The target is a DUF6522 family protein from Roseobacteraceae, or possibly one domain of it.

Target sequence: MKLSLANGQVTVDGADLAPLLAMEPDGLRRKMRDGDVRILSETGEGDDAGRQRVTFWTKQWRVRLTCDAEGVVVKQSRARIGP

Starting nanobody: QVQLVESGGGSVQAGGSLRLSCAASGNISNVRAMGWFRQAPGKEREGVAALFIFGSIPYYADSVKGRFTVSLDNAKNTVYLQMNSLKPEDTALYYCAAVSWQWDSPSGRVIITQYWGQGTQVTVSA

Structure prediction before any mutation:
Amino acid sequence: MKLSLANGQVTVDGADLAPLLAMEPDGLRRKMRDGDVRILSETGEGDDAGRQRVTFWTKQWRVRLTCDAEGVVVKQSRARIGP
Amino acid sequence: QVQLVESGGGSVQAGGSLRLSCAASGNISNVRAMGWFRQAPGKEREGVAALFIFGSIPYYADSVKGRFTVSLDNAKNTVYLQMNSLKPEDTALYYCAAVSWQWDSPSGRVIITQYWGQGTQVTVSA
Repeated sequence: MKLSLANGQVTVDGADLAPLLAMEPDGLRRKMRDGDVRILSETGEGDDAGRQRVTFWTKQWRVRLTCDAEGVVVKQSRARIGP
Repeated sequence: QVQLVESGGGSVQAGGSLRLSCAASGNISNVRAMGWFRQAPGKEREGVAALFIFGSIPYYADSVKGRFTVSLDNAKNTVYLQMNSLKPEDTALYYCAAVSWQWDSPSGRVIITQYWGQGTQVTVSA
């Protein structure tokens, strides 16, 4: 999986993200519209310069993606956080 | 373009309190979450507290639960961090952060933008 890192933005294909959150792309779109997806993104500083970490939450799941400076995901975690 | 300006940092003795403020301006209509990170020298930046605009559920790191409170004044577009019972280990540069995200329908992609303030120093002496 590869993220796009350009212009201070992180871009991820809905087709890649949605299955990690146990849903279809159209379901992800609707949940994002309805405010049911929470997202935080952070850039690395110091020793982590050039890395980006993005965390996605729904009521049921936390997905965390860490990528290098080219956007290649080097770490991925998924945890169930609700029923 | 979102600008974040922190204030309220300073020096305090252990057991004291500080209140940080972060005013957001610019194109803020798409901001979905605001919160606070901190970075002590030689350590990774860590999340401290966040408030997601939809859902209204605050997040707190375990090390600050019961001592710190995050809140949002929508009328002023300002997020606050009330820090009570401060400890020397709370010494760090505290950053305000804001996140916007949107679905790009033509491409089917999720676009995420993170904004950072310049940081405000908090120093807690024993």

The site spans the target's strand from Gln9 to Asp13, a second strand around Ile39 and Leu40, and a helical surface around Met32. All structures and binding effects described here are computed, not measured. Each mutant carries nanobody substitutions made on the parent, the best design so far.

## Mutant 1

Phe54Leu, Val110Glu and Ile111Leu replace residues lying against target Gly35, Val12 and Met32, and Gln9, respectively. Predicted affinity for the target worsens sharply. No reliable pose emerges, though a charge at the hydrophobic site of Val110 is a plausible cause.

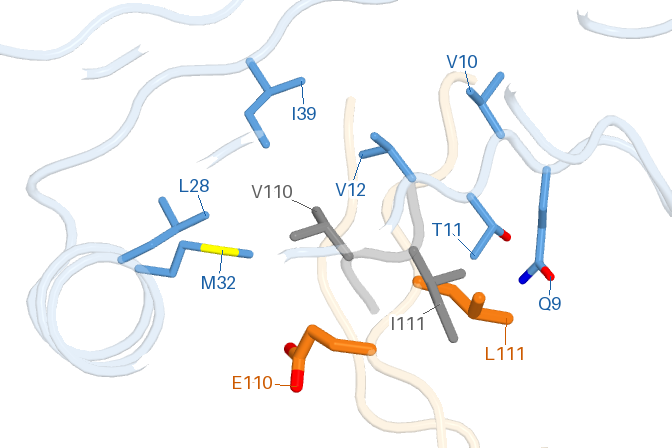
Val110Glu and Ile111Leu overlaid on the parent's pose near target Gln9, Val12 and Met32, with old side chains gray, new ones orange and target residues blue. Throughout, dashed lines are the polar contacts of just the one model drawn; the text counts only contacts that most of the models share.

## Mutant 2

Phe52Tyr alters a ring touching target Arg38, Leu40 and Trp57. Arg109Tyr replaces the salt-bridge partner of target Asp13, and Thr113Tyr a hydrogen-bond partner of target Gln9. Modelled recognition is poorer than the parent's. Tyr52 keeps only Arg38, and the other tyrosines pack without the old polar bonds. Any of these losses may contribute.

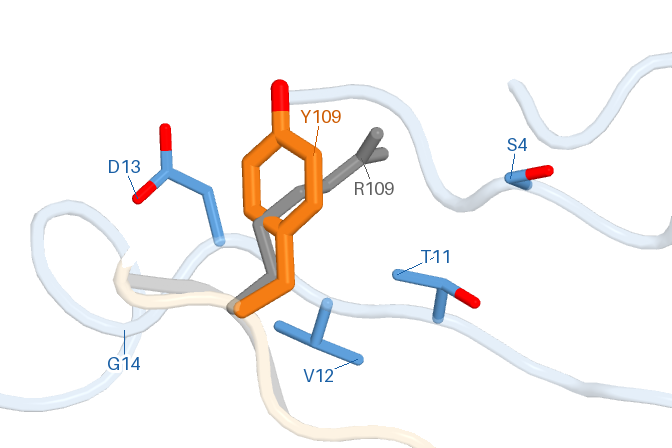
Arg109Tyr beside target Thr11 and Asp13.

## Mutant 3

Gly108Leu adds a side chain where the backbone bonds to target Gly14, and Arg109Tyr again replaces the partner of target Asp13. In silico, this looks like a downgrade. Leu108 gains no contact, the salt bridge goes, and binder Trp103 leaves target Pro25, so the added bulk apparently offers nothing in return.

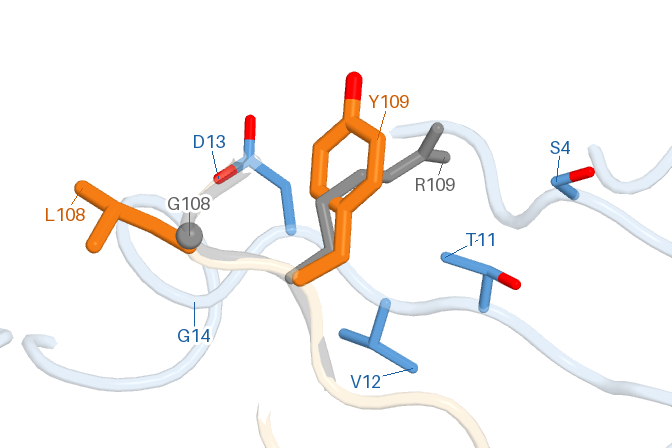
Arg109Tyr and Gly108Leu along target Thr11 to Gly14.

## Mutant 4

Trp101Asp replaces a ring resting on target Arg38 and Ile39, while Ile111Asn changes a neighbor of target Gln9. The pair is predicted to diminish affinity. Asp101 touches target Met32 and Ile39, Asn111 adds a hydrogen bond to target Thr11, and binder Arg109 loses its salt bridge. Exchanging a ring for a charge beside hydrophobic residues is probably costly.

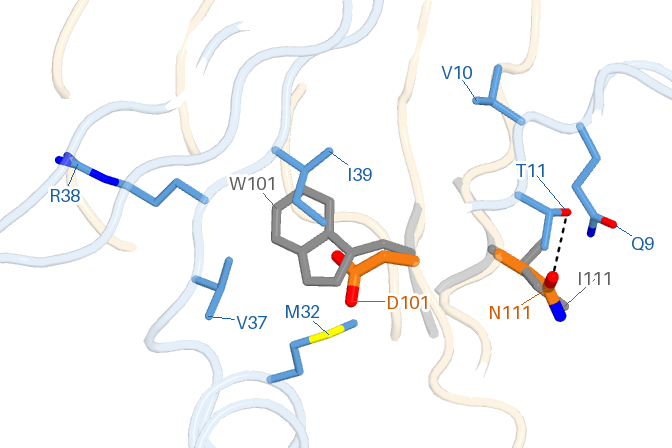
Trp101Asp and Ile111Asn near target Thr11, Arg38 and Ile39.

## Mutant 5

Phe52Leu and Arg109Gly change residues contacting the target's Arg38 patch and Asp13. Ile112Glu replaces a side chain nestled against target Val10, Ile39 and Phe56. Computed affinity worsens. The pose shifts, Leu52 and Gly109 make little contact, and Glu112 keeps only its backbone bond to Val10. Lost hydrophobic packing is a likely reason.

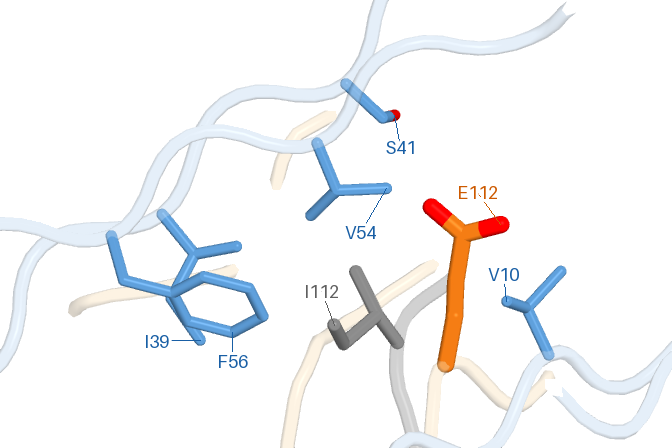
Ile112Glu among target Val10, Ile39 and Phe56.

## Mutant 6

Phe54Lys replaces the ring on target Gly35, and Gly108Tyr enlarges the residue bonded to target Gly14. Predicted recognition improves, and this mutant becomes the parent. Lys54 forms a salt bridge with target Asp36 and a hydrogen bond to the Asp34 backbone. Tyr108 covers target Pro25 and hydrogen-bonds to Asp26. Both seem suited to these acidic surroundings, but their contributions cannot be separated.

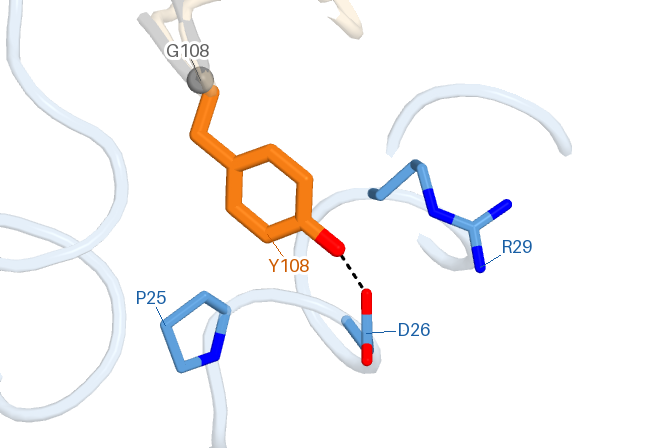
Gly108Tyr near target Pro25, Asp26 and Arg29.

## Mutant 7

Trp101Phe changes a ring that now touches target Met32, Arg38 and Ile39 and bonds to the Val37 backbone. Val110Met and Ile111Gln alter contacts with target Met32 and Gln9. The computation shows a large downgrade. Phe101 retains only Met32, although Met110 adds packing with target Val12 and Leu17, and Gln111 moves to target Thr11. Phenylalanine's inability to donate a side-chain hydrogen bond may matter, as may crowding at 110.

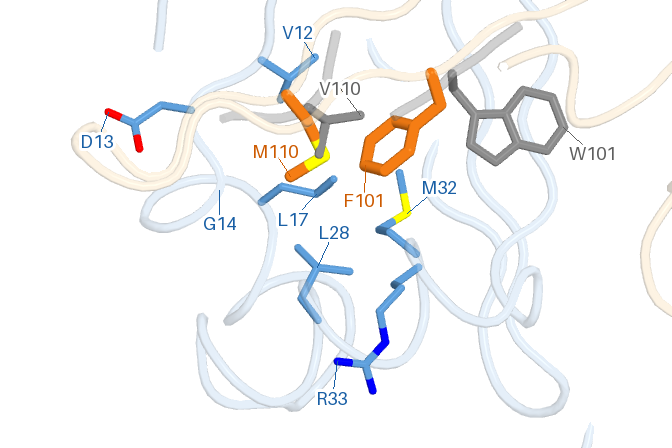
Val110Met and Trp101Phe with target Val12, Leu17 and Met32.

## Mutant 8

Lys54Val replaces the partner of target Asp36, Arg109Lys a residue lying along target Thr11 to Asp13, and Gln114Asn one bonded to the target's Ser41 backbone. Predicted affinity stays about the same, and the parent is kept. Val54 loses steady contact, while Lys109 forms a salt bridge with Asp13 and Asn114 adds a backbone bond to target Gly8. Gains and losses may cancel.

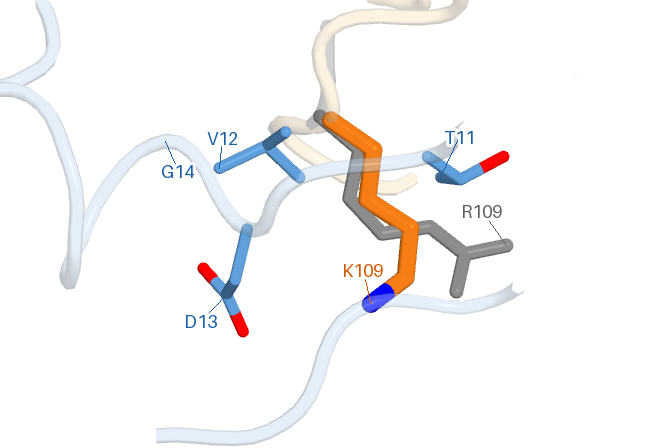
Arg109Lys beside target Thr11 and Asp13.

## Mutant 9

Gln102Val changes a residue that only grazes target Met32, and Ile112Glu again replaces the isoleucine on target Val10, Ile39 and Phe56. Expected affinity falls. Val102 remains peripheral, while Glu112 hydrogen-bonds to target Ser41 but stops packing against Val10 and Phe56. Polar bonds seem a poor exchange for filling this hydrophobic site.

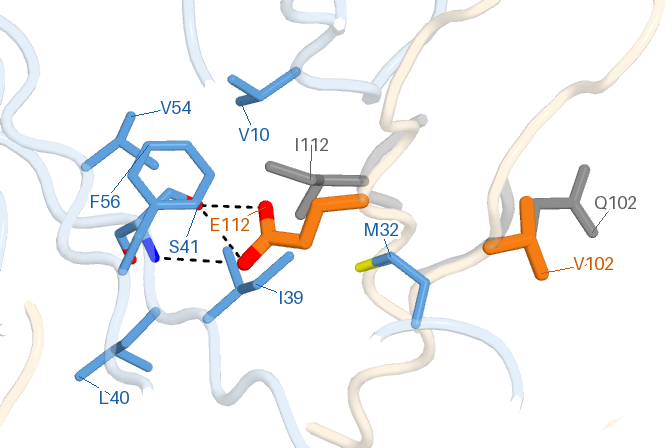
Ile112Glu and Gln102Val with target Met32, Ser41 and Phe56.

## Mutant 10

Lys54His and Tyr108Leu replace the residues engaging target Asp34 to Asp36, and Pro25 and Asp26, respectively. Recognition is predicted to be poorer than the parent's. His54 finds no lasting partner, and Leu108 keeps only its backbone bond. A shorter, mostly neutral histidine probably serves the acidic loop less well, though leucine may share the blame.

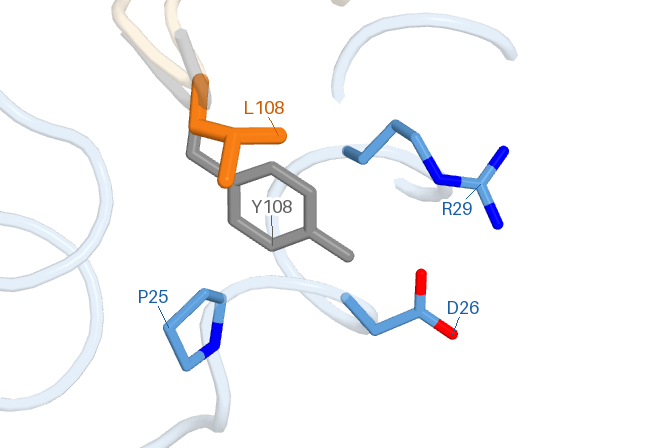
Tyr108Leu near target Pro25 and Asp26.

## Mutant 11

Trp101Tyr swaps the ring on target Met32 and Val37 to Ile39, while Gln114Thr shortens the partner of target Ser41. In silico, this is an upgrade, and both substitutions carry forward. Tyr101 keeps the Val37 hydrogen bond and the packing on Arg38 and Ile39, while Thr114 makes little contact. Binder Ala50 and Phe52 gain contact with target Leu40, perhaps because the nanobody seats more closely.

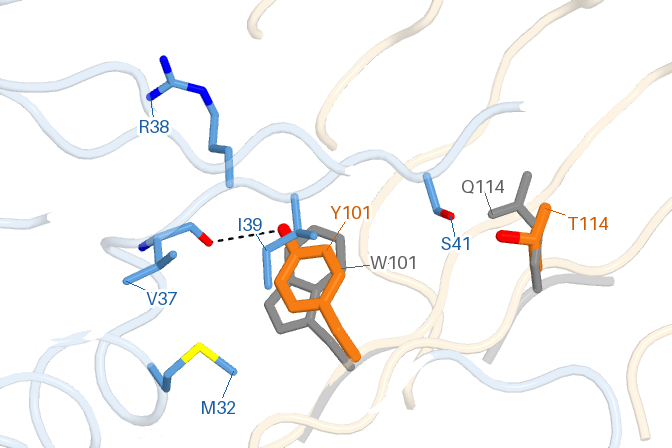
Trp101Tyr and Gln114Thr near target Val37, Arg38, Ile39 and Ser41.

## Mutant 12

Val99Ile enlarges a residue just brushing target Ile39 and Leu40. Tyr108Gly removes the ring on target Pro25 and Asp26, and Arg109Ser shortens the side chain along target Thr11 to Asp13. Together they enhance modelled affinity, giving a new parent. Ile99 now rests on Leu40, Gly108 keeps its backbone bond, and Ser109 hardly engages. The added packing may help, and the large side chains at 108 and 109 appear dispensable.

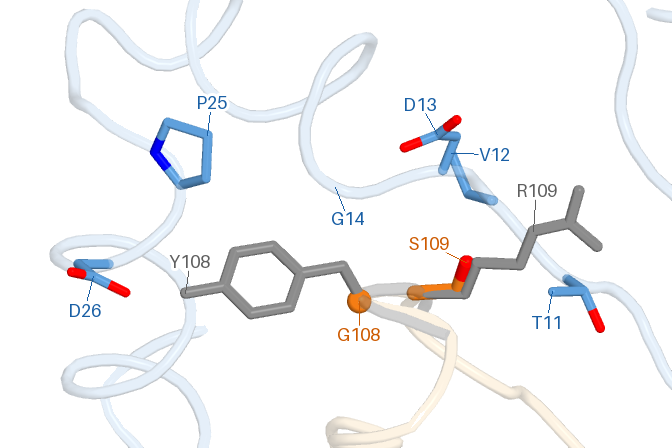
Tyr108Gly and Arg109Ser with target Asp13, Gly14, Pro25 and Asp26.

## Mutant 13

Tyr59Ile replaces a ring on target Leu40 and Trp57, Tyr101Glu one on target Val37 to Ile39, and Val110Ala trims the contact with target Met32. Predicted affinity drops steeply. The complex cannot be placed with confidence, so the cause is uncertain, but losing so much nonpolar surface could explain it.

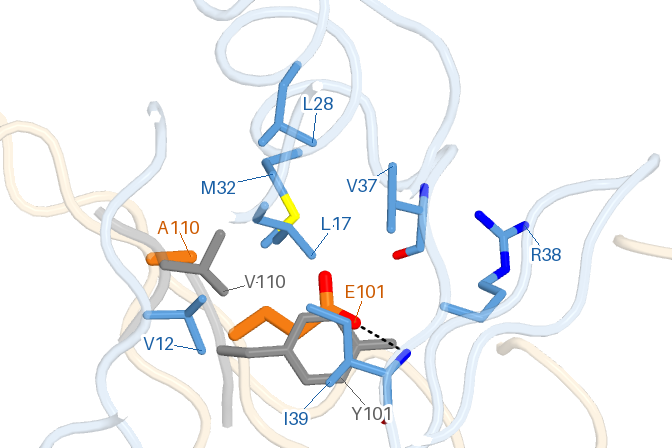
Val110Ala and Tyr101Glu with target Val12, Met32 and Ile39.

## Mutant 14

Tyr101Val removes the ring that bonds to the target backbone at Val37 and Ile39, and Gly108Thr adds a branched side chain by target Gly14. Computed recognition is weaker than the parent's. Val101 touches only Ile39, Thr108 adds nothing, and binder Ile112 loses its packing on target Val10. This fits a preference for a hydrogen-bonding aromatic at 101.

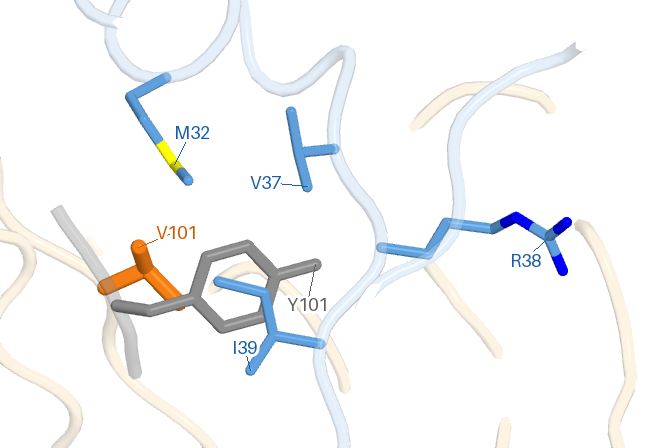
Tyr101Val beside target Val37, Arg38 and Ile39.

## Mutant 15

Trp103Ile replaces a ring spanning target Gly14, Leu28, Arg29 and Met32. Val110Trp and Thr113Gln enlarge residues on target Met32 and Gln9. The prediction is a major downgrade. Ile103 holds only Arg29, although Trp110 also reaches it and Gln113 adds a bond to target Gly8. A tryptophan at 110 apparently cannot replace the helical coverage from 103, and may itself be too large.

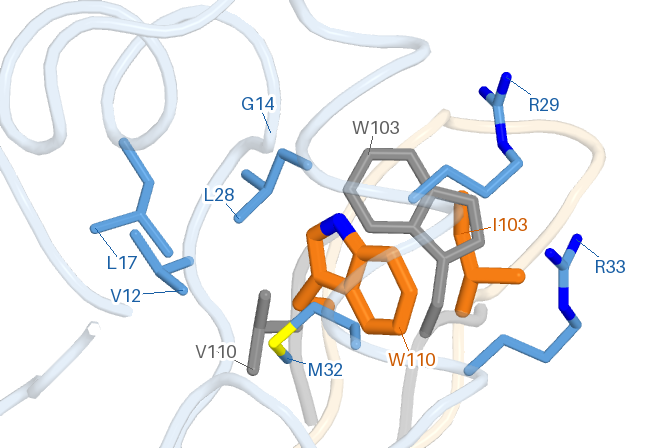
Val110Trp and Trp103Ile near target Leu28, Arg29 and Met32.

## Mutant 16

Gln102Tyr changes the residue skimming target Met32, and Gly108Tyr restores a ring beside target Gly14. Modelled affinity is essentially unchanged, so the parent stays. Tyr102 remains marginal, and Tyr108 touches target Pro25 without bonding to Asp26. Neither ring seems to add much here.

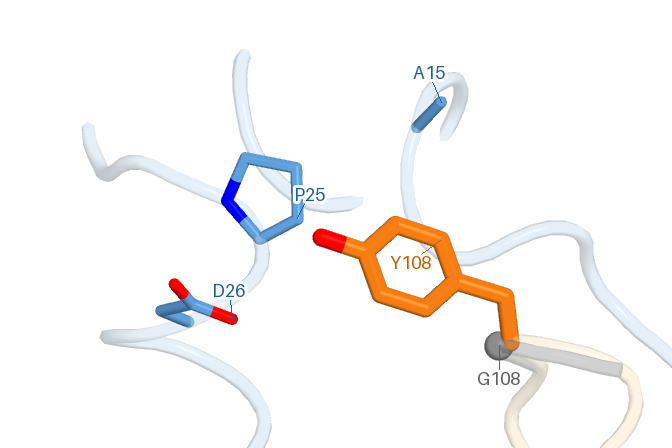
Gly108Tyr near target Ala15, Pro25 and Asp26.

## Mutant 17

Ile99Ser shrinks the residue on target Leu40, Gly108Gln extends the one by target Gly14, and Ile112Val trims the one on target Val10, Ile39 and Phe56. Predicted affinity worsens. Ser99 loses Leu40, Gln108 gains nothing, and the Val112 side chain reaches only Ile39. Both isoleucines probably supply useful hydrophobic reach.

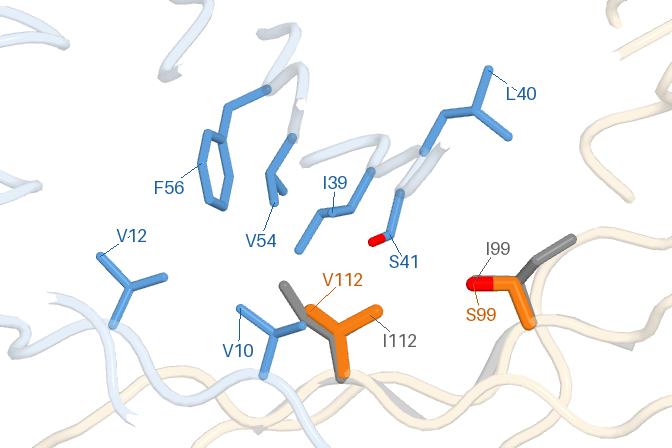
Ile112Val and Ile99Ser with target Val10, Ile39, Leu40 and Phe56.

## What the target favors

The best design is mutant 12, predicted to bind far better than the start, with a confidently modelled interface. It carries Phe54Lys, Val99Ile, Trp101Tyr, Arg109Ser and Gln114Thr.

Final sequence: QVQLVESGGGSVQAGGSLRLSCAASGNISNVRAMGWFRQAPGKEREGVAALFIKGSIPYYADSVKGRFTVSLDNAKNTVYLQMNSLKPEDTALYYCAAISYQWDSPSGSVIITTYWGQGTQVTVSA

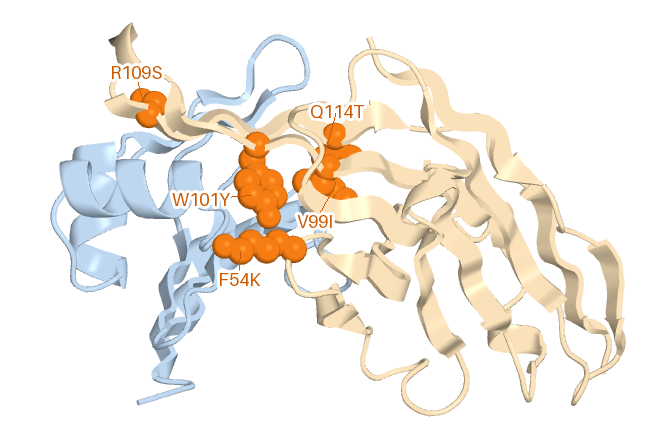
The final complex, with the target pale blue, the binder pale orange and side chains that differ from the start as orange spheres.

Substitutions always come in groups here, so preferences at single positions are inferences. The predictions favor a CDR3 whose backbone at 108, 110 and 112 pairs with target Gly14, Val12 and Val10. Around it, they favor a compact valine at binder position 110, isoleucines at 99 and 112, tryptophan at 103 against the helical surface, and a hydrogen-bonding aromatic such as tyrosine at 101.

In CDR2, they favor aromatics at 52 and 59 near target Trp57, and lysine at 54 facing the acidic loop. Binder positions 108 and 109 can stay small, while 102 and 114 appear tolerant. They disfavor charge at 101, 110 or 112, resizing Val110, and shrinking the hydrophobic anchors, even in exchange for new polar contacts.